Fitting an antibody to a lysine-rich face of an acetyltransferase

A surface crowded with lysines and glutamates poses an awkward chemical problem. Its charges are comfortable in water, so a binder must repay each one it buries while also fitting the few hydrophobic side chains between them. Here that surface belonged to the [ribosomal protein bS18]-alanine N-acetyltransferase of Vagococcus, and the binder was an antibody Fv. All structures and outcomes were computed, and none was measured experimentally.

Target sequence: MIKHKEEYGKEELAQRLWQISQASFDYGSPWNVDQFLADINNPVSHYVLVEKVEKVIGYVVFHQVLDEAEVINIAVLPEFKGKKVAQELLEYGLKEIGENVQQVFLEVRETNDSAKGLYLKVGFEEIGRRKAYYHHPEEDGLVMRWQTN

Starting Fv: VH: EVQLQESGPSLVKPSQTLSLTCSVTGDSITDDFWSWIRKFPGNKLEYMGYISMEGRTEYHPSLKSRISITRDTSKNQHYLQLSSVTTEDTATYYCANDFVYYWGEGTLVTVSA VL: DIVLTQSPATLSVTPGDSVSLSCRASQSIDEDLHWYQQKSHESPRLLIKYASILESGIPSRFSGSGSGTDFTLSINSVETEDFGMYFCQQDYTDLDTFGGGTKLEIK

Modelled complex:
Amino acid sequence: MIKHKEEYGKEELAQRLWQISQASFDYGSPWNVDQFLADINNPVSHYVLVEKVEKVIGYVVFHQVLDEAEVINIAVLPEFKGKKVAQELLEYGLKEIGENVQQVFLEVRETNDSAKGLYLKVGFEEIGRRKAYYHHPEEDGLVMRWQTN
Amino acid sequence: EVQLQESGPSLVKPSQTLSLTCSVTGDSITDDFWSWIRKFPGNKLEYMGYISMEGRTEYHPSLKSRISITRDTSKNQHYLQLSSVTTEDTATYYCANDFVYYWGEGTLVTVSA
Amino acid sequence: DIVLTQSPATLSVTPGDSVSLSCRASQSIDEDLHWYQQKSHESPRLLIKYASILESGIPSRFSGSGSGTDFTLSINSVETEDFGMYFCQQDYTDLDTFGGGTKLEIK
């Protein structure tokens, strides 16, 4: 079931999102629990969540500034990887945020073929590259853009 | 506990539309992805497509021109329609959920004049 | 489409034998491979998820291994209730695919 951050206790949600992020990224969560909590409280942050049996199993975070937004973070528990959950999060989130923005941007590791394939499928296009954008390991980042039309 | 049951006609004439219902109890259809899969004579399985928690559909490319998966959340049911059937569409049809990998009992549909 | 190739097509054994069933993917699917048993006139029953995780309620004589392209379902000391069809399924991509099956039958 698709849910939003306002349906949860903020501290409990921050802990849960950290658990999902920690389990989903090869090098652990990019944010600690306090950073999730701070972002949950940020009025520019838009969260779309997937809940199964009263537990969050995946999320996407957008930051909206004026008529643009950025996909900041997306993660799905590994046991639901390949389950179309990430696609559901993105498509629902883009439809929702697209009522208020004209463009959505993201960065992705150049070697992350699975994520690039997903972003292309939902309508993102590659528009640029940032040298040595990522660390541990060092890697270029691809910049991708989704447009409302 | 999730239970899935397929229902619909067991005999369909060529060129008609095959219509099946999957009735779900023990879970809300908005809490999972719901799939249709068919098993041909000879034990070949084909994943036909799915309907998502928010009603988005994805279909096998070979079926895309004649398949429709829809739902009624108030009845907790989802539906398969397959148009312009031929005898090659004779199969046992299953509905399934994605997160738990549970399948219904299946229903045999024969396409015959 | 990701093609899953199961071998052998038929495996004839005596109860008490140990067996291995193969599923090979046409490209890497990480660990996103699941094993089912289907007996005559029954729906498929999940045995193993994500290559190696035994589903709750499945006897411990079943086990799975592999990653990438090569996957194995093992049955230690086959029992008479184990005869039937075995399928692998991948859900690495949006649209799942299935193997052609292995029939496990009594010798």
């Amino acid at each position: 079931m698709i849910k939003h951050k306002e349906e949860y206790g903020k501290e409990e949600l921050a802990q849960r999102l950290w658990q999902i992020s920690q389990a989903s990224f090869d090098y652990g969560s990019p944010w600690n629990v306090d950073q999730f909590l701070a972002d949950i409280n940020n009025p520019v942050s838009h969260y779309v969540l997937v809940e199964k049996v009263e537990k969050v199993i995946g999320y996407v975070v957008f930051h909206q500034v004026l008529d643009e937004a950025e996909v900041i973070n997306i993660a799905v528990l590994p046991e639901f990887k390949g389950k179309k959950v990430a696609q559901e999060l993105l498509e629902y989130g883009l439809k929702e945020i697209g009522e208020n923005v004209q463009q959505v941007f993201l960065e992705v590791r150049e070697t992350n073929d699975s994520a690039k394939g997903l972003y292309l499928k939902v309508g993102f296009e590659e528009i640029g590259r940032r040298k040595a954008y990522y660390h541990h390991p060092e890697e270029d980042g691809l910049v991708m853009r989704w447009q409302t039309n | 506990e999730v239970q899935l049951q397929e229902s619909g006609p067991s005999l369909v004439k060529p060129s008609q539309t095959l219509s099946l219902t999957c009735s779900v109890t023990g879970d809300s259809i908005t809490d999972d992805f719901w799939s249709w899969i068919r098993k041909f004579p000879g034990n070949k399985l084909e994943y036909m497509g799915y309907i998502s928690m928010e009603g988005r559909t994805e279909y096998h490319p070979s079926l895309k021109s004649r398949i429709s998966i829809t739902r009624d959340t108030s009845k907790n049911q989802h539906y398969l329609q397959l148009s312009s059937v031929t005898t090659e569409d004779t199969a046992t049809y299953y509905c399934a959920n994605d997160f738990v990998y549970y399948w219904g009992e299946g229903t045999l549909v024969t396409v015959s004049a | 489409d990701i093609v899953l190739t199961q071998s052998p097509a038929t495996l004839s054994v005596t109860p008490g034998d140990s067996v291995s069933l193969s599923c090979r993917a046409s490209q890497s699917i990480d660990e996103d491979l699941h094993w089912y048993q289907q007996k005559s006139h029954e729906s498929p029953r999940l045995l193993i998820k994500y290559a190696s995780i035994l589903e709750s309620g499945i006897p411990s004589r079943f086990s799975g291994s592999g990653s990438g392209t090569d996957f194995t379902l093992s049955i230690n000391s086959v029992e008479t209730e184990d005869f039937g069809m075995y399928f692998c399924q991948q859900d690495y991509t949006d649209l799942d695919t299935f193997g052609g099956g292995t029939k496990l039958e009594i010798k």

Numbering is sequential along each chain, with H: and L: marking the heavy and light chains and target residues left unprefixed. The site comprised a helix running through K84, Q87 and E88, the loop before it, strands bearing M1 and K52, and nearby S114 and K121. Each variant was built on the best design so far, called the reference, and compared with it.

The first variant combined H:E58→V and L:D94→Q, replacing CDR-H2 and CDR-L3 carboxylates that both paired with K121. The takeaway was that predicted binding deteriorated. L:Q94 hydrogen-bonded to Q87 and lay against K121, while H:V58 found no lasting partner. Leaving the lysine without either countercharge was the likely cost.

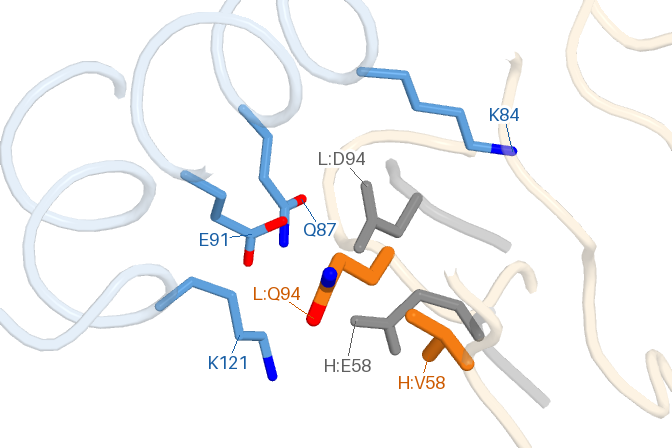
L:D94→Q and H:E58→V near target Q87 and K121, with old side chains gray, new ones orange and target residues blue. Throughout, dashed lines are the polar contacts of just the one model drawn; only those that persist from model to model count as bonds in the text.

Next came L:E31→D, at a CDR-L1 position with no stable contact, and L:D94→S, again removing a salt bridge to K121. Versus the reference, this variant was probably the stronger binder, and both substitutions were kept. The shorter L:D31 paired with K81. L:S94 hydrogen-bonded to K121 and, through its backbone, to K84. With H:E58 still present, a neutral partner for K121 apparently sufficed, though either change could have supplied the gain.

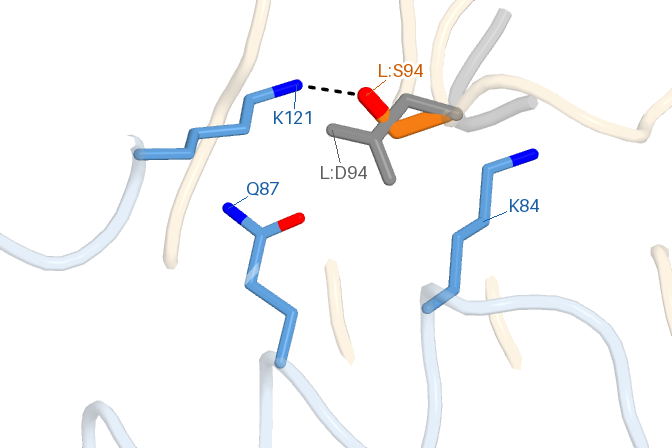
L:D94→S beside target K84, Q87 and K121.

In CDR-H1, H:T30→P and H:D31→Y replaced a threonine bonded backbone to backbone with M1 and an aspartate grazing M1, E51 and K52. The predicted effect was strongly detrimental. H:P30 rested on K52, and H:Y31 lay against M1, V50 and K52 and bonded to E88. However, the backbone link to M1 and the H:D27 salt bridge to K52 disappeared, suggesting that proline's rigidity or tyrosine's bulk had displaced the loop.

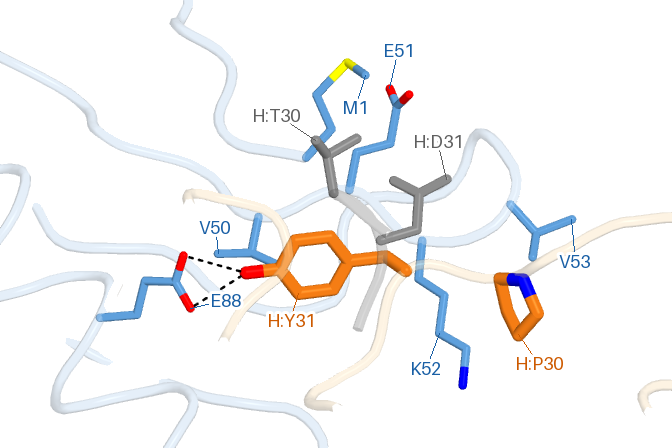
H:D31→Y and H:T30→P among target M1, V50, K52 and E88.

H:M53→L, H:E54→S and H:F99→L were tried together. The methionine had touched V50, the glutamate I2, E88 and Y92, and the CDR-H3 phenylalanine K52, I57, F80 and V85. Here predicted binding improved, and all three were carried forward. H:L53 settled against M1, H:S54 hydrogen-bonded to E88, and H:L99 kept the old contacts except I57. H:D32 also engaged K52. Replacing an acid beside E88 with a hydroxyl plausibly relieved repulsion, but that substitution was not isolated.

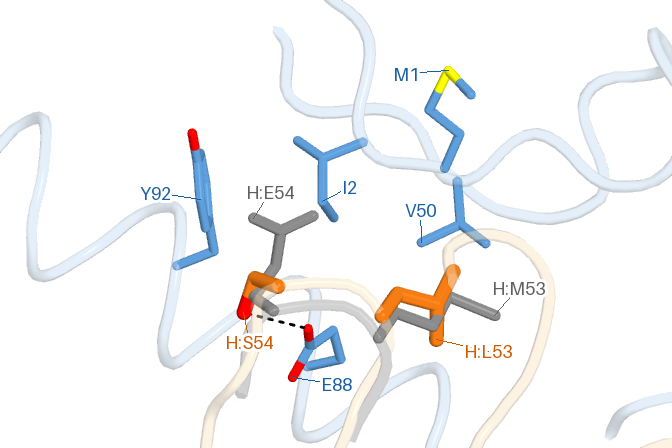
H:E54→S and H:M53→L near target M1, V50, E88 and Y92.

H:Y50→Q and H:R56→S removed a CDR-H2 ring lying on K84 and an arginine paired with E88 and E91. This variant was expected to be a much weaker binder than the reference. The glutamine only brushed K84, the serine held nothing, and K84 lost its bonds to H:Y47 and L:S94. Both the lysine's cover and the glutamates' countercharge had gone, which probably explained the size of the loss.

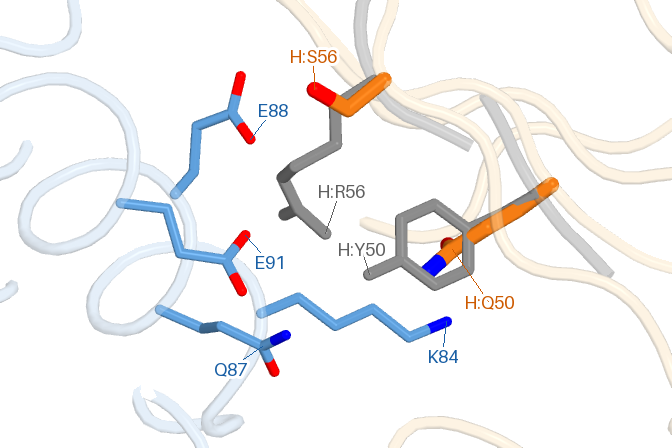
H:R56→S and H:Y50→Q facing target K84, E88 and E91.

H:L53→R and L:S94→Q changed the leucine on M1 and the serine bonded to K84 and K121. The computed effect was severely unfavorable. No reliable binding arrangement emerged, so there were no contacts to explain it, although both replacements were longer and might have been hard to accommodate.

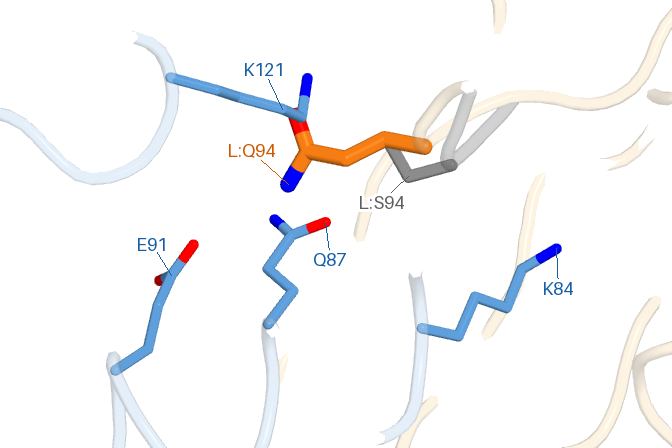
L:S94→Q, laid onto the earlier design's pose, with target K84, Q87 and K121.

H:L99→I altered the side chain against K52, F80 and V85, while L:Y92→F took the hydroxyl from a ring touching S114. The upshot was poorer predicted binding. Both new residues kept the same neighbors, and the H:Y47 bond to K84 was lost. The contacts offered little explanation beyond that.

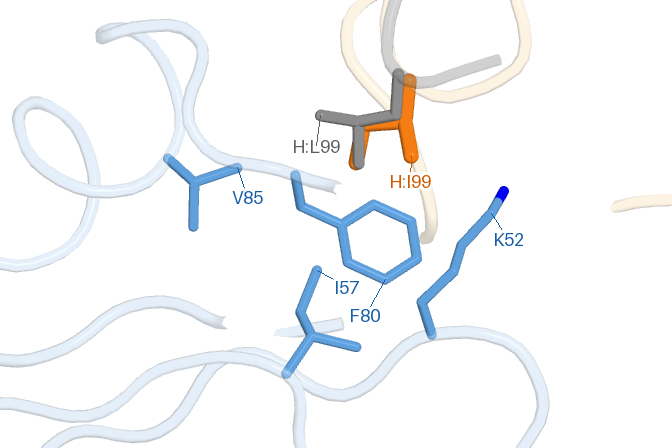
H:L99→I against target K52, I57, F80 and V85.

H:L53→F and H:L99→F enlarged the leucines on M1 and on the patch around F80, and L:D32→E lengthened an aspartate paired with K83. Against the reference, this was probably the weaker binder. H:F53 reached I2, V50 and E88, and H:F99 regained I57, but L:E32 lost the salt bridge. H:D31 also let go of M1, and H:D32 of K52, so the extra packing may have come at the expense of CDR-H1.

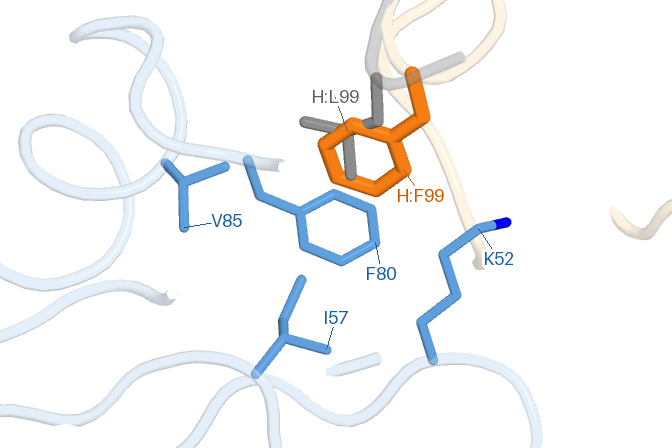
H:L99→F among target K52, I57, F80 and V85.

L:D32→V, made alone, changed the same partner of K83. Its predicted effect was favorable, and it entered the reference. The valine packed against K81, while K84 gained a salt bridge from L:D91 and lost its bond to H:Y47. Exposed ion pairs are often worth little, and a compact nonpolar group against a lysine's hydrocarbon stem, together with the new pairing at K84, seems to have been worth more.

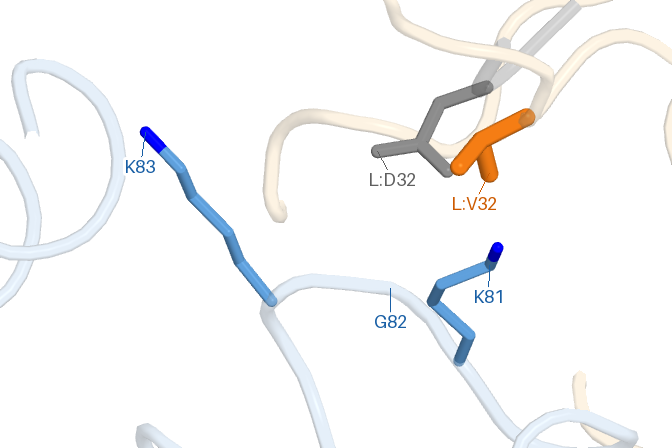
L:D32→V beside target K81, G82 and K83.

H:S52→Y and L:Y92→R replaced a serine bonded to E88 and a tyrosine now only skimming G82, K83 and S114. Predicted binding deteriorated sharply. H:Y52 pressed on K84 and E88 without the serine's hydrogen bond, L:R92 bonded to S114, and H:D31 lost its links to M1 and K52. A ring may have been too large there, and an added positive charge near K83 may also have hurt.

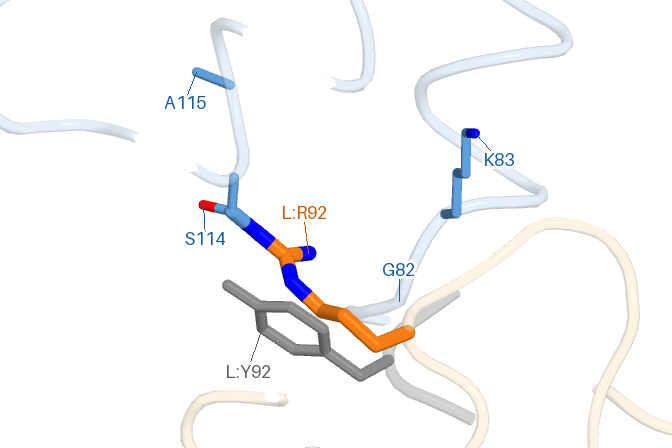
L:Y92→R near target G82, K83 and S114.

H:T30→V and H:F33→I changed the threonine linked to M1 and the phenylalanine spanning K84, V85 and E88. The variant was expected to bind less well than the reference. Valine preserved the backbone bond, but isoleucine reached only K84, and H:D31 lost its bond to K52. Reduced coverage of the helix was the likelier cause.

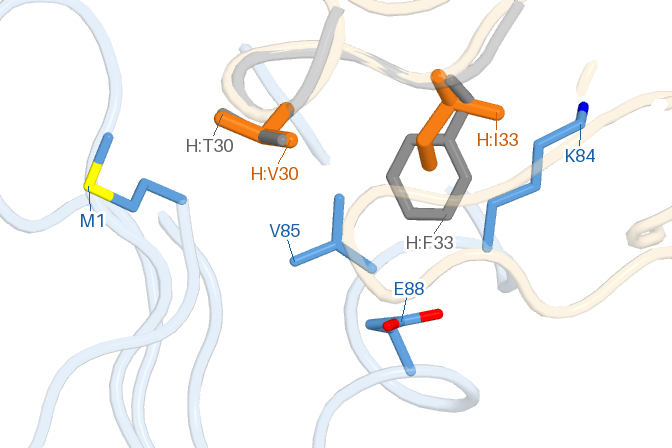
H:F33→I and H:T30→V with target M1, K84, V85 and E88.

H:F33→L revisited that ring, alongside L:S94→T at the serine bonded to K84, Q87 and K121. The modelled effect was detrimental. Threonine kept the bonds to K84 and K121 and added packing, though it no longer bonded to Q87. Leucine, like isoleucine, touched only K84, again suggesting that the helix needed the ring's breadth.

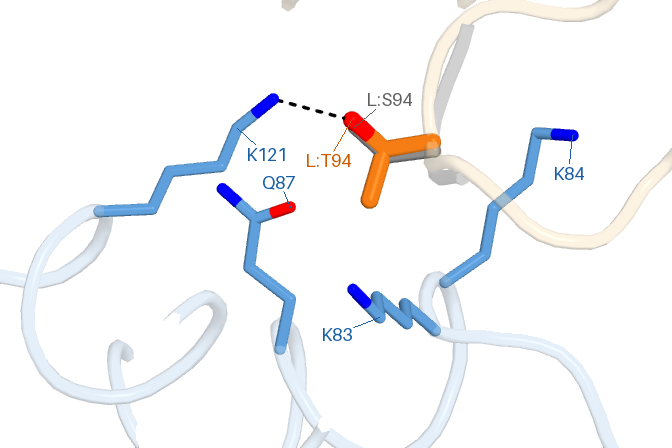
L:S94→T among target K83, K84, Q87 and K121.

H:T30→V, H:L53→Y and L:S94→P together changed two residues touching M1 and the same hydrogen-bonding serine. The result was a decline in predicted binding. H:V30 kept its backbone bond, and H:Y53 spread over M1, I2, V50 and E88 and bonded to the E51 backbone. L:P94 packed against Q87 and K121 but could not hydrogen-bond to them, a loss that the added packing perhaps failed to repay.

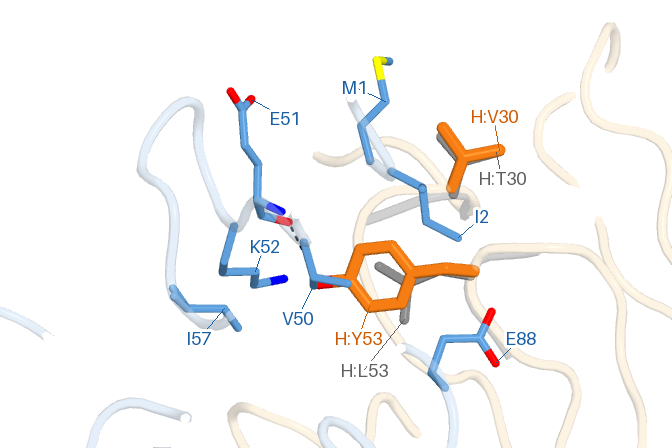
H:L53→Y and H:T30→V near target M1, I2, V50, E51 and E88.

H:T30→Y, H:S52→H and L:Y92→N replaced the link to M1, the hydroxyl on E88 and the ring loosely adjoining S114. Relative to the reference, this was probably a far weaker binder. It had no dependable modelled pose, leaving the cause unresolved, although it was again a variant with a ring in place of H:S52.

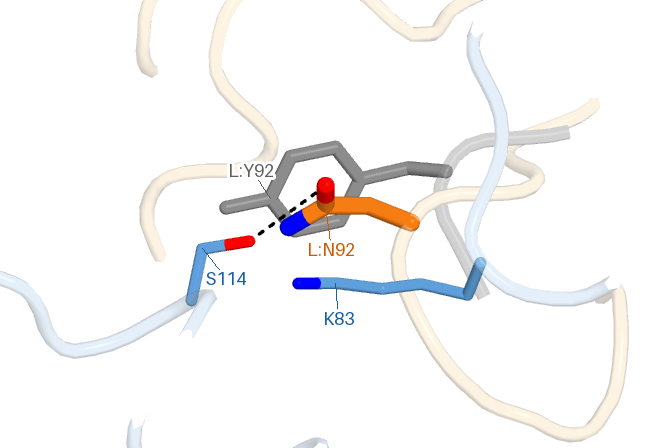
L:Y92→N near target K83 and S114.

H:D27→L and H:E58→Q neutralized partners of K52 and K121, and L:Y50→M replaced a CDR-L2 tyrosine that lay on E79 and K81 and bonded to their backbones. The predicted effect was unfavorable. The leucine scarcely reached K52, the glutamine bonded to Q87, and the methionine retained only packing on K81. L:S94 also released K121. Polar anchors had weakened in several places, so blame could not be assigned to one.

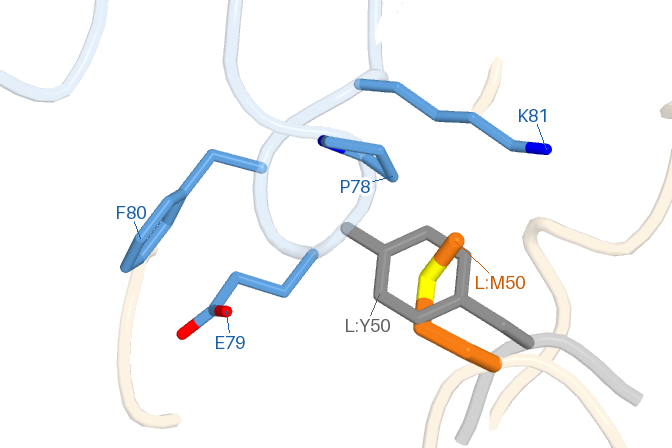
L:Y50→M along target P78, E79, F80 and K81.

H:R56→K, on its own, kept the charge of an arginine that paired with E88 and lay along Q87 and E91. Even so, predicted binding deteriorated. The lysine paired with E91 instead and left E88 and Q87, and new bonds from H:Y47 and H:E58 did not compensate. Arginine's reach and broad guanidinium group apparently mattered beyond charge alone.

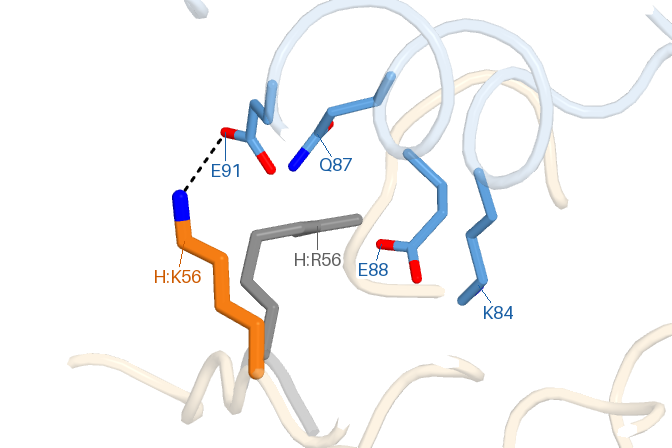
H:R56→K facing target Q87, E88 and E91.

H:F33→I, at the ring across the helix, was paired with H:V100→A, at a CDR-H3 valine in slight contact with K52. This variant was predicted to be weaker than the reference. The alanine made no persistent contact, isoleucine again touched only K84, and that lysine lost its L:D91 salt bridge and its packing with H:D98. The recurring retreat from V85 and E88 pointed to the ring, though it was never changed alone.

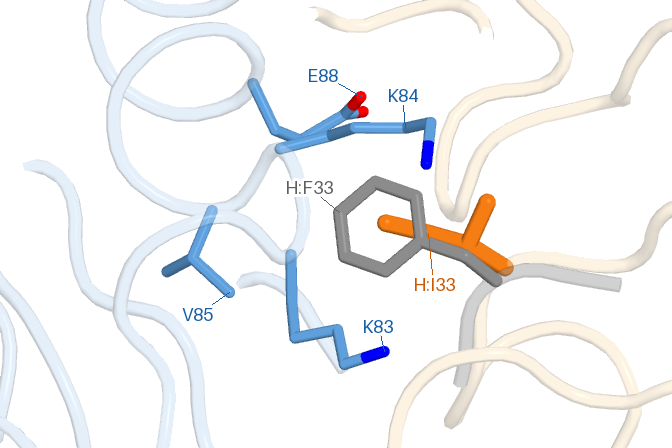
H:F33→I beside target K83, K84, V85 and E88.

The best design overall was the reference established by L:D32→V, which also carried L:E31→D, L:D94→S, H:M53→L, H:E54→S and H:F99→L. It was predicted to bind far better than the start, with a confidently modelled interface.

Final Fv: VH: EVQLQESGPSLVKPSQTLSLTCSVTGDSITDDFWSWIRKFPGNKLEYMGYISLSGRTEYHPSLKSRISITRDTSKNQHYLQLSSVTTEDTATYYCANDLVYYWGEGTLVTVSA VL: DIVLTQSPATLSVTPGDSVSLSCRASQSIDDVLHWYQQKSHESPRLLIKYASILESGIPSRFSGSGSGTDFTLSINSVETEDFGMYFCQQDYTSLDTFGGGTKLEIK

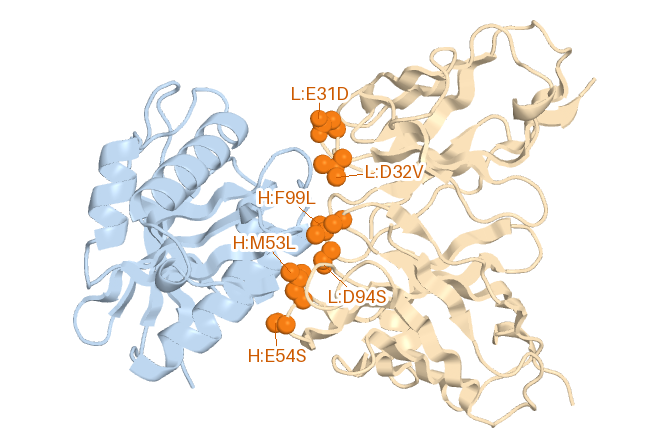
The whole final complex, with the target pale blue, the binder pale orange and side chains that differ from the start as orange spheres.

The predictions favored a binder that met most of this target's lysines with acids: H:D98, L:D91 and L:D96 at K84, H:D27 and H:D32 at K52, L:D31 at K81, and H:E58 at K121, supported by serine at L:94. For E88 they favored arginine at H:56 and small hydroxyl side chains at H:52 and H:54. Aromatic rings suited H:33 and H:50 on the helix and L:50 on the preceding loop, whereas modest aliphatic residues suited H:53, H:99 and L:32.

They argued against bulky residues at H:52 and H:53, shrinking H:F33, disturbing the CDR-H1 backbone beside M1, and stripping K121 of its acidic partners, although these lessons came from combined substitutions. The single substitutions gave the clearest predictions: lysine was no replacement for H:R56, and the salt bridge to K83 was better traded for a valine against K81.